Researcher: This site on a viral YlbF family regulator poses a mixed chemical problem: its helices interleave greasy and aromatic side chains with glutamates and glutamines, so a binder must cover the former without stranding the latter.

The target is: MEQNNELKTKLISEYVDQYSQEYIDSQVETEMMILETFEQLMSEYHKNSKEYKNAKNEYDKQVKVLEYFKSNSFAELYKEQYKKEMEALSLEQVQYLIMQQELIFKVKDISKNMTTMIVDLAENISGEQKLSA

The starting minibinder, with two helices and 76 residues, is: DEEQEILRAIVFVRRSIRRNIRKLQRQLFADARSGGPSPRARRKIRRVLRRIDDLQEDLAFLVRRLRRFRRRRRRR

A model of the two together, with the target as the first chain:
């Protein structure tokens, strides 16, 4: 029992930073791309127009959203919550979670559609074979 | 007009992806908490992954449509 707790603590220590940071990086990337899209919307309008002012307001709000996700305050809060949730799991549950997250993030990094396709093919092959014709 | 509609759709799709990534995180922990693999939890995880993939395809389509519209407008 105590050696399982020591192994669990070691696993959490090794993996919590990686998985939390990958989530944070994904959120930051998404918010950056939304910001760029509002910038493009602004370029479509005259500066004096209502539409430009509305897009500028959205852009300014999005800057604050992006700054929040990039902040150390958010990163520390999210990582601590992630760690606490893992610590509430058993060793076997932590090992399962790590395996699932490694699979999802590895496949998304190499080919973002691959995990979804593999899962869908395994689930849908029997169903779709009947519907094709 | 059409360009503005495409750009706003892109924002909507990107925000939808953001929400579904957060949902994926919650479902991964819920699956782990249920004492190991739960058929219902795994089905929800797969559904969220499919939705993210579909949204990414929608995003790619919208970006391509935007580029095509801008090329046609430039030629005029």
């Amino acid at each position: 029992m105590e050696q399982n707790n020591e192994l669990k603590t070691k696993l959490i220590s090794e993996y919590v930073d990686q998985y939390s940071q990958e989530y944070i990086d994904s959120q930051v990337e998404t918010e950056m791309m939304i910001l760029e899209t509002f910038e493009q919307l602004m370029s479509e309008y005259h500066k004096n127009s209502k539409e430009y002012k509305n897009a500028k307001n959205e852009y300014d709000k999005q800057v604050k959203v992006l700054e929040y996700f990039k902040s150390n305050s958010f990163a520390e809060l999210y990582k601590e919550q992630y760690k606490k949730e893992m610590e509430a799991l058993s060793l076997e549950q932590v090992q399962y979670l790590i395996m699932q997250q490694e699979l999802i993030f590895k496949v998304k990094d190499i080919s973002k559609n691959m995990t979804t396709m593999i899962v869908d093919l395994a689930e849908n092959i029997s169903g779709e074979q009947k519907l094709s014709a | 007009d059409e360009e503005q509609e495409i750009l706003r759709a892109i924002v909507f799709v990107r925000r939808s992806i953001r929400r579904n990534i957060r949902k994926l995180q919650r479902q991964l922990f819920a699956d782990a908490r249920s004492g190991g693999p739960s058929p219902r939890a795994r089905r929800k995880i797969r559904r969220v992954l499919r939705r993210i993939d579909d949204l990414q395809e929608d995003l790619a389509f919208l970006v391509r449509r935007l580029r095509r519209f801008r090329r046609r407008r430039r030629r005029r």

Modeller: However plausible they look, the structures and binding effects here are all computed, not measured.

Researcher: The first trial is R18Y, in the binder's first helix. The arginine lies against target Q27 and forms a salt bridge with target E31. What happens?

Modeller: It is predicted to be severely damaging. No reliable bound arrangement emerges, so there are no new contacts to read. A rigid aromatic ring may fit poorly against this polar patch.

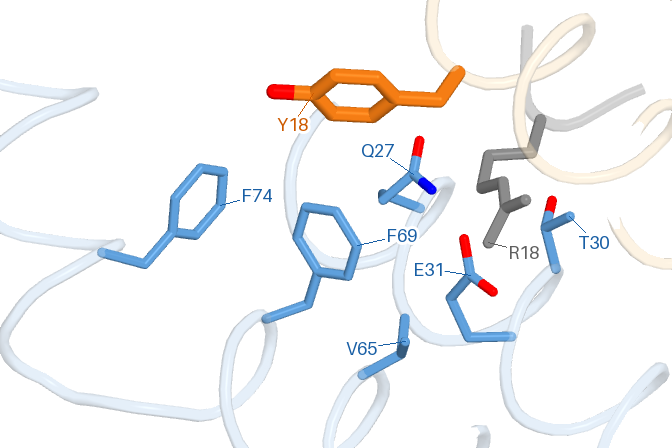
R18Y near target Q27, T30 and E31, with the old side chain gray, the new one orange and target residues blue. Only one of the repeated predictions is pictured each time, with dashes for its possible hydrogen bonds; the text counts only contacts that most of the models share.

Researcher: What about L7W, R8V, R22M and R73K together? Binder L7 rests on target T37, Q40 and L41, while R8 touches target L41 and pairs with E58. R22 hydrogen-bonds to target Y23, and R73 pairs with target E44.

Modeller: The set is predicted to impair binding greatly, leaving the binder's placement uncertain. Crowding by tryptophan or loss of the R8 salt bridge could contribute, but no mutation can be singled out.

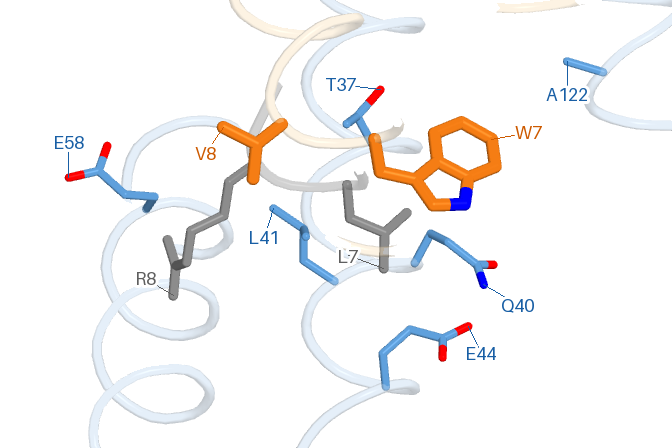
L7W and R8V beside target T37, Q40, L41 and E58.

Researcher: And Q25L? The glutamine hydrogen-bonds to target Y78 and leans on target Y82.

Modeller: That is predicted to be strongly deleterious, with no convincing complex. Leucine's side chain cannot hydrogen-bond, so I infer that these tyrosines prefer a polar neighbour.

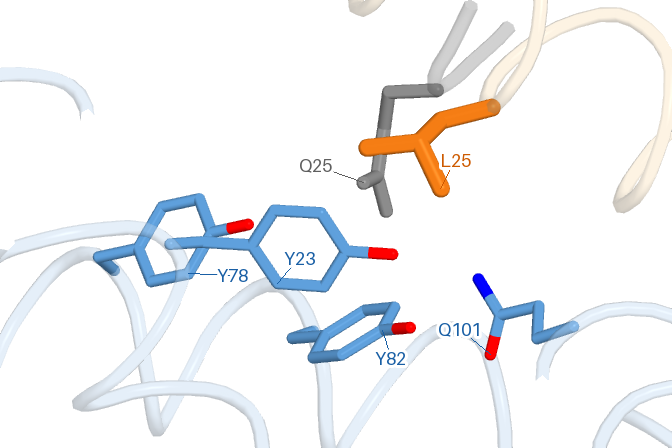
Q25L among target Y23, Y78 and Y82.

Researcher: Binder A32 sits against target L97, and its backbone hydrogen-bonds to target Q93. How does A32I fare?

Modeller: It is predicted to be highly damaging, so the starting design remains the current lead. The variant has no dependable placement; perhaps a branched side chain is too large where the backbone approaches the target so closely.

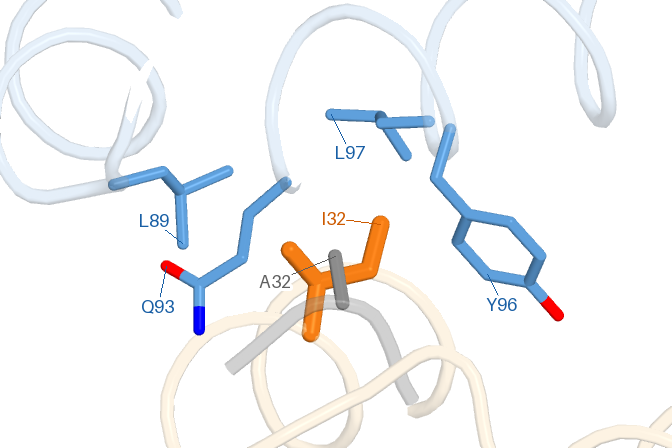
A32I laid onto the earlier design's pose, near target L89, Q93, Y96 and L97.

Researcher: In the binder's first helix, R14 lies across target M33 and I34. What does R14L do?

Modeller: It is predicted to improve binding, and this variant becomes the current lead. Leucine covers the same two residues, probably suiting their nonpolar surface better than a charged side chain. The binder also shifts: its L28 leaves target Q101, while Q56, L66 and R70 on its second helix reach target I110, L121 and I125, respectively.

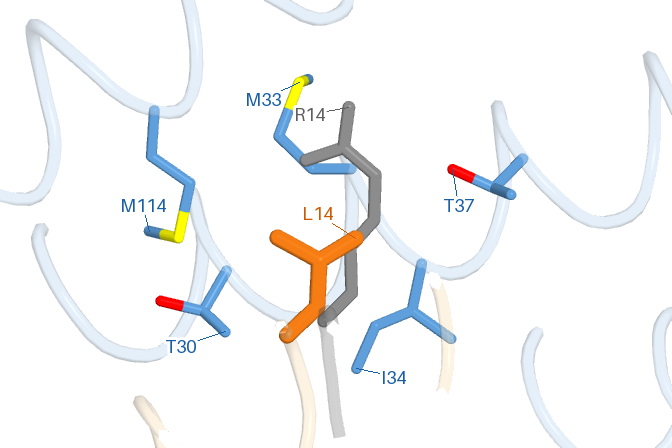
R14L beside target T30, M33 and I34.

Researcher: On that background, take I21Q with F29M. Binder I21 touches target Y23 and V107, and F29 covers target Y82, E85, M86 and L97.

Modeller: The pair is predicted to be advantageous, and both join the current lead. Q21 hydrogen-bonds to target Q27 and T30, while M29 keeps the phenylalanine's partners except M86. Binder R70 gains target N124, though binder L28 loses target Q100 and L66 loses target L121. The new hydrogen bonds may explain the gain, but the trial does not separate the mutations.

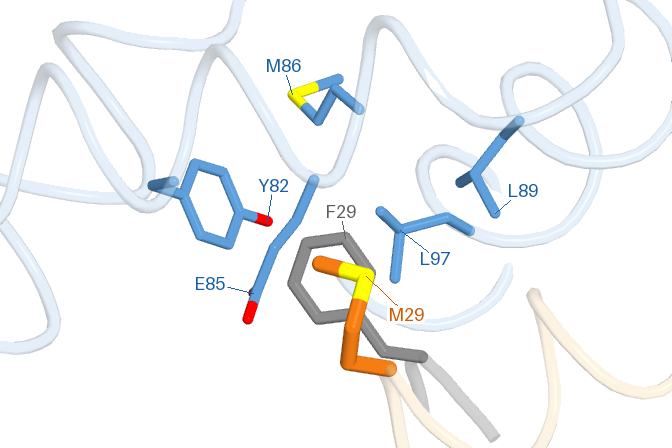
F29M near target Y82, E85, M86 and L97.

Researcher: Binder R18 now pairs with target E31 and touches target I34. What comes of R18A?

Modeller: It is predicted to be neutral and is not kept. Alanine only grazes target Q27, T30 and E31, and binder R22 also loses a salt bridge to E31. Those charge pairs seem dispensable here, suggesting that the earlier tyrosine's problem is its bulk.

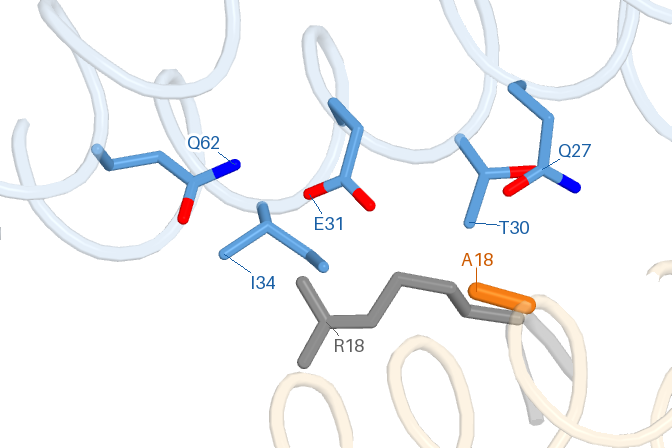
R18A near target Q27, T30, E31 and I34.

Researcher: How about Q21I with R22H? Binder Q21 hydrogen-bonds to target Q27 and T30, and R22 bonds to that same Q27 while pairing with target E31.

Modeller: Together they are predicted to impair binding, so neither stays. Isoleucine returns to target Y23 and V107, histidine hydrogen-bonds to Y23, and binder L49 loses target I104. Giving up the polar network around target Q27 is a likely cost.

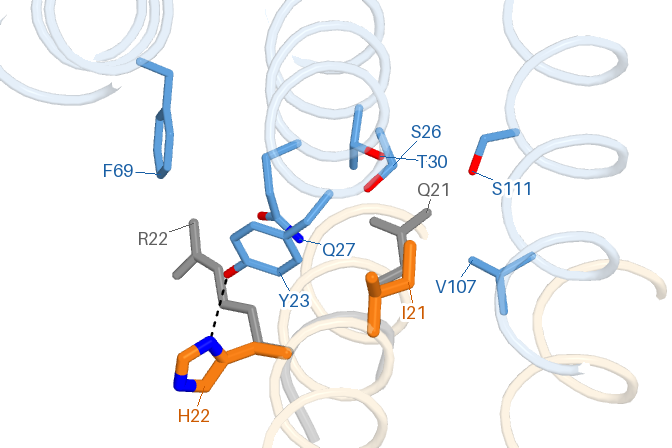
Q21I and R22H with target Y23, Q27, T30 and V107.

Researcher: Consider L14V, D53S, L59F and R67Y. Binder L14 covers target M33 and I34. On the second helix, D53 has no steady partner, L59 meets target M33 and M117, and R67 skims target D120 and N124.

Modeller: This combination is predicted to be very damaging. Without a trustworthy complex, contacts cannot explain why. Shortening one leucine and enlarging the other might spoil the fit around target M33.

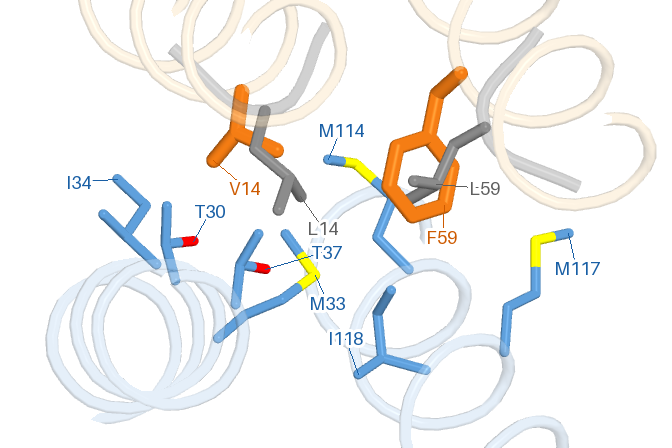
L14V and L59F around target M33, I34, M114 and M117.

Researcher: And Q56R, where the binder's second helix just brushes target M114 and M117?

Modeller: It is predicted to be tolerated, with no gain, and the current lead stands. Arginine makes only glancing contact with target S111, so neither side chain appears to contribute much.

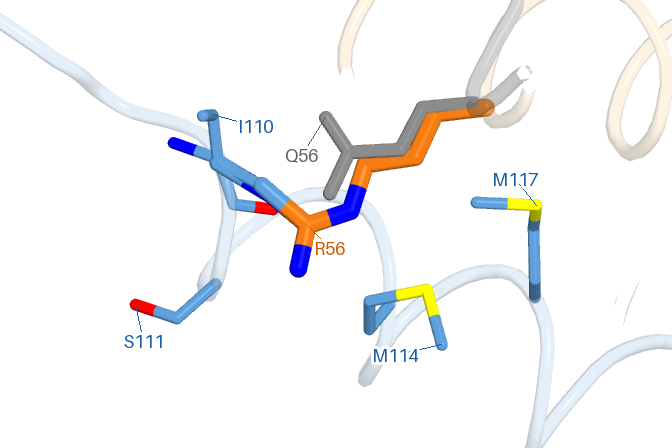
Q56R near target S111, M114 and M117.

Researcher: The next trial combines L14P, R22K, L24I and L28K. Binder L14 sits on target M33 and I34, and R22 engages target Q27 and E31. L28 rests on target I104, which L24 only grazes.

Modeller: These are predicted to be severely deleterious. The binder shifts, P14 holds only target I34, and K22 scarcely reaches target Y23. I24 still grazes target I104, while K28 meets target Q100, Q101 and I104, hydrogen-bonding to Q101. Proline may disrupt the first helix, though the other mutations could share the blame.

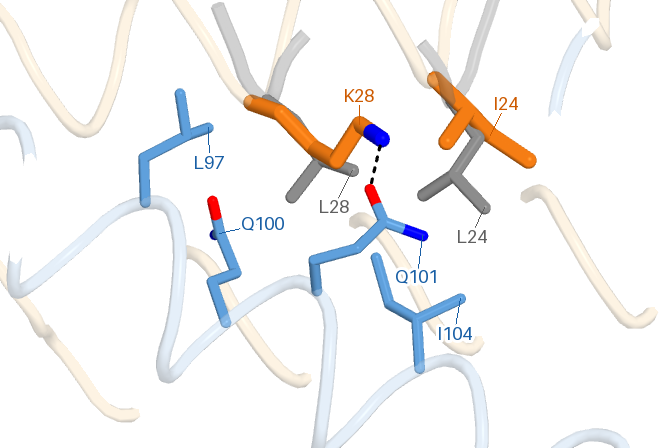
L28K and L24I beside target Q100, Q101 and I104.

Researcher: What of L7K, R15F, I17V and L28H? Binder L7 lies on target T37, Q40 and L41, and R15 touches target F38 and pairs with E58. I17 skims target T30, and L28 contacts target I104.

Modeller: They are predicted to impair binding sharply. In a shifted complex, K7 moves to target I125, F15 has no steady partner and V17 brushes target S111. H28 hydrogen-bonds to target Q100 and Q101, but that apparently cannot offset the lost contacts around target L41, which binder R8 also leaves.

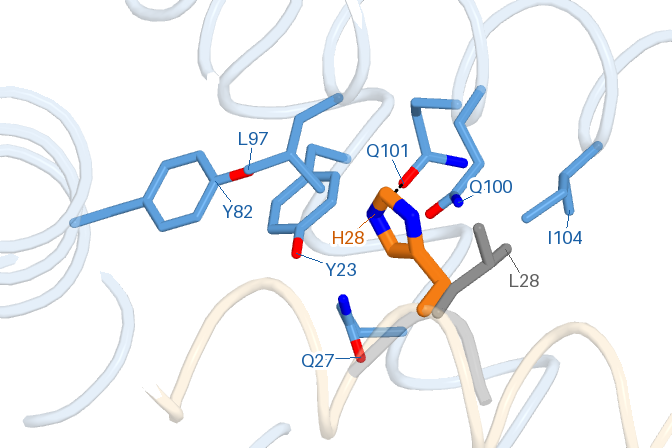
L28H near target L97, Q100, Q101 and I104, with the old binder laid onto the new pose.

Researcher: Take I17L with A60V, one on each helix. Binder I17 lightly touches target T30, as A60 does target M117.

Modeller: The pair is predicted to be neutral and is not carried forward. L17 grazes target M114, V60 settles against target M117, and binder R22 gains target Y23. The added contact seems to count for little.

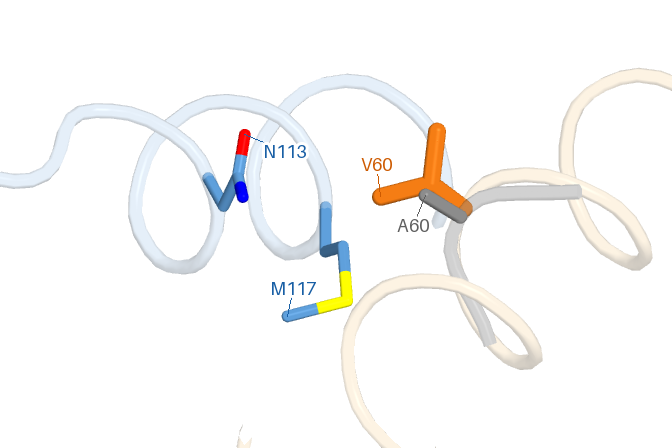
A60V beside target N113 and M117.

Researcher: What about R15G with Q21L? Binder R15 engages target F38 and E58, and Q21 bonds to target Q27 and T30.

Modeller: That is predicted to be heavily damaging. Glycine makes no lasting contact, and leucine only skims target Q27, T30 and I110. Binder R22 loses its bonds to target Q27 and E31, and M29 loses target L97. Glycine may loosen the helix while leucine dismantles the polar network.

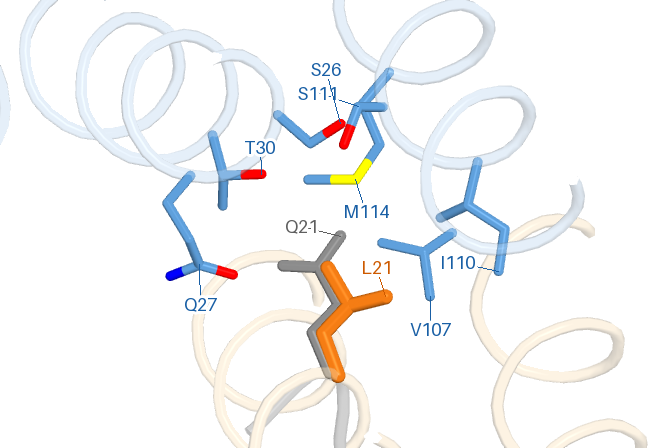
Q21L near target Q27, T30 and I110.

Researcher: Near the binder's N-terminus, E3 lies against target E44, putting two negative charges close together. What does E3Q do?

Modeller: It is predicted to be tolerated, without benefit, so the current lead is unchanged. Glutamine hydrogen-bonds to target E44, but the repulsion it removes may be weak, perhaps because water screens it.

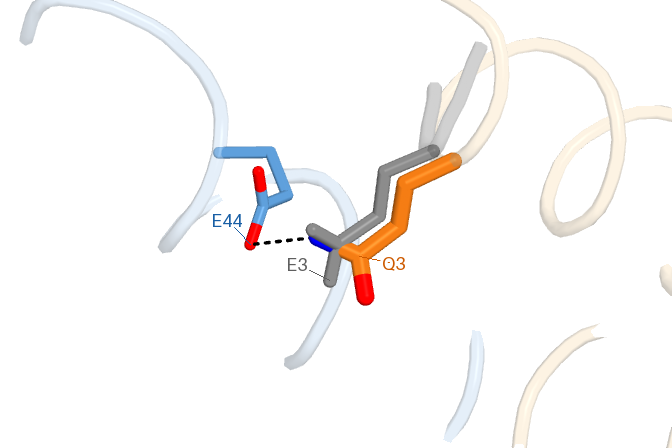
E3Q beside target E44.

Researcher: And E3I, R18A, L28M and D31N together? Binder E3 adjoins target E44, R18 engages target E31 and I34, L28 touches target I104, and D31 rests on target Y96.

Modeller: This set is predicted to be beneficial, and all four are kept. I3 lies against target E44 without a like charge, and the A18 backbone hydrogen-bonds to target Q27. M28 spans target Q100, Q101 and I104, with a backbone hydrogen bond to Q100. N31 keeps target Y96 and also bonds to Q100. Binder R70 gains a salt bridge to target E44, while R22 loses its bridge to target E31. Closer engagement of target Q100 is a plausible reason, but no mutation earns the credit alone.

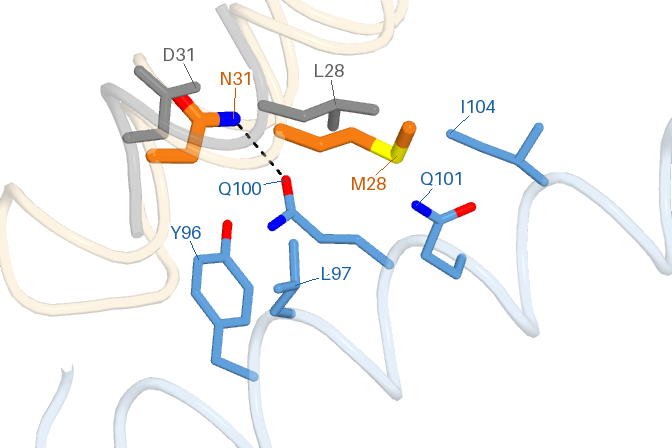
L28M and D31N with target Y96, Q100, Q101 and I104.

Researcher: Which design is best overall?

Modeller: That one, carrying E3I, R14L, R18A, I21Q, L28M, F29M and D31N. Together these are predicted to improve binding greatly over the start, with a confidently modelled interface.

Its sequence is: DEIQEILRAIVFVLRSIARNQRKLQRQMMANARSGGPSPRARRKIRRVLRRIDDLQEDLAFLVRRLRRFRRRRRRR

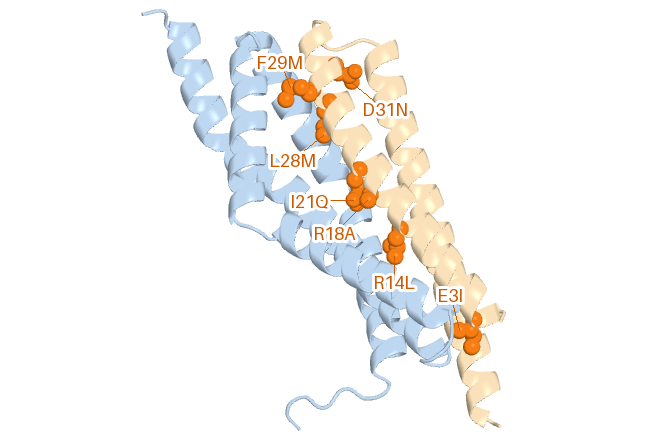
The whole final complex, with the target pale blue, the binder pale orange and side chains that differ from the start as orange spheres.

Researcher: So what does this target want from a binder?

Modeller: The predictions favor a first helix that matches each patch in turn. Binder L7, V11 and L14 give nonpolar cover to the target stretch from M33 to L41, and leucine at 14 is the only gain traced to a single mutation. Binder Q21 and R22 supply hydrogen bonds around target Q27, and glutamine is preferred to leucine at binder position 25. Farther along, binder M28, M29 and N31 offer flexible packing and an amide to target Y82 and the stretch from Y96 to I104, though their support comes from combined mutations. Binder R8 pairs with target E58, and R70 and R73 with target E44.

The predictions argue against tyrosine at binder position 18 and isoleucine at 32, where alanine suffices. Less certainly, they disfavor proline or glycine within the first helix, replacing L7, and a greasy residue at 21. Changes at the lightly engaged binder positions 17, 56 and 60 bring no predicted gain.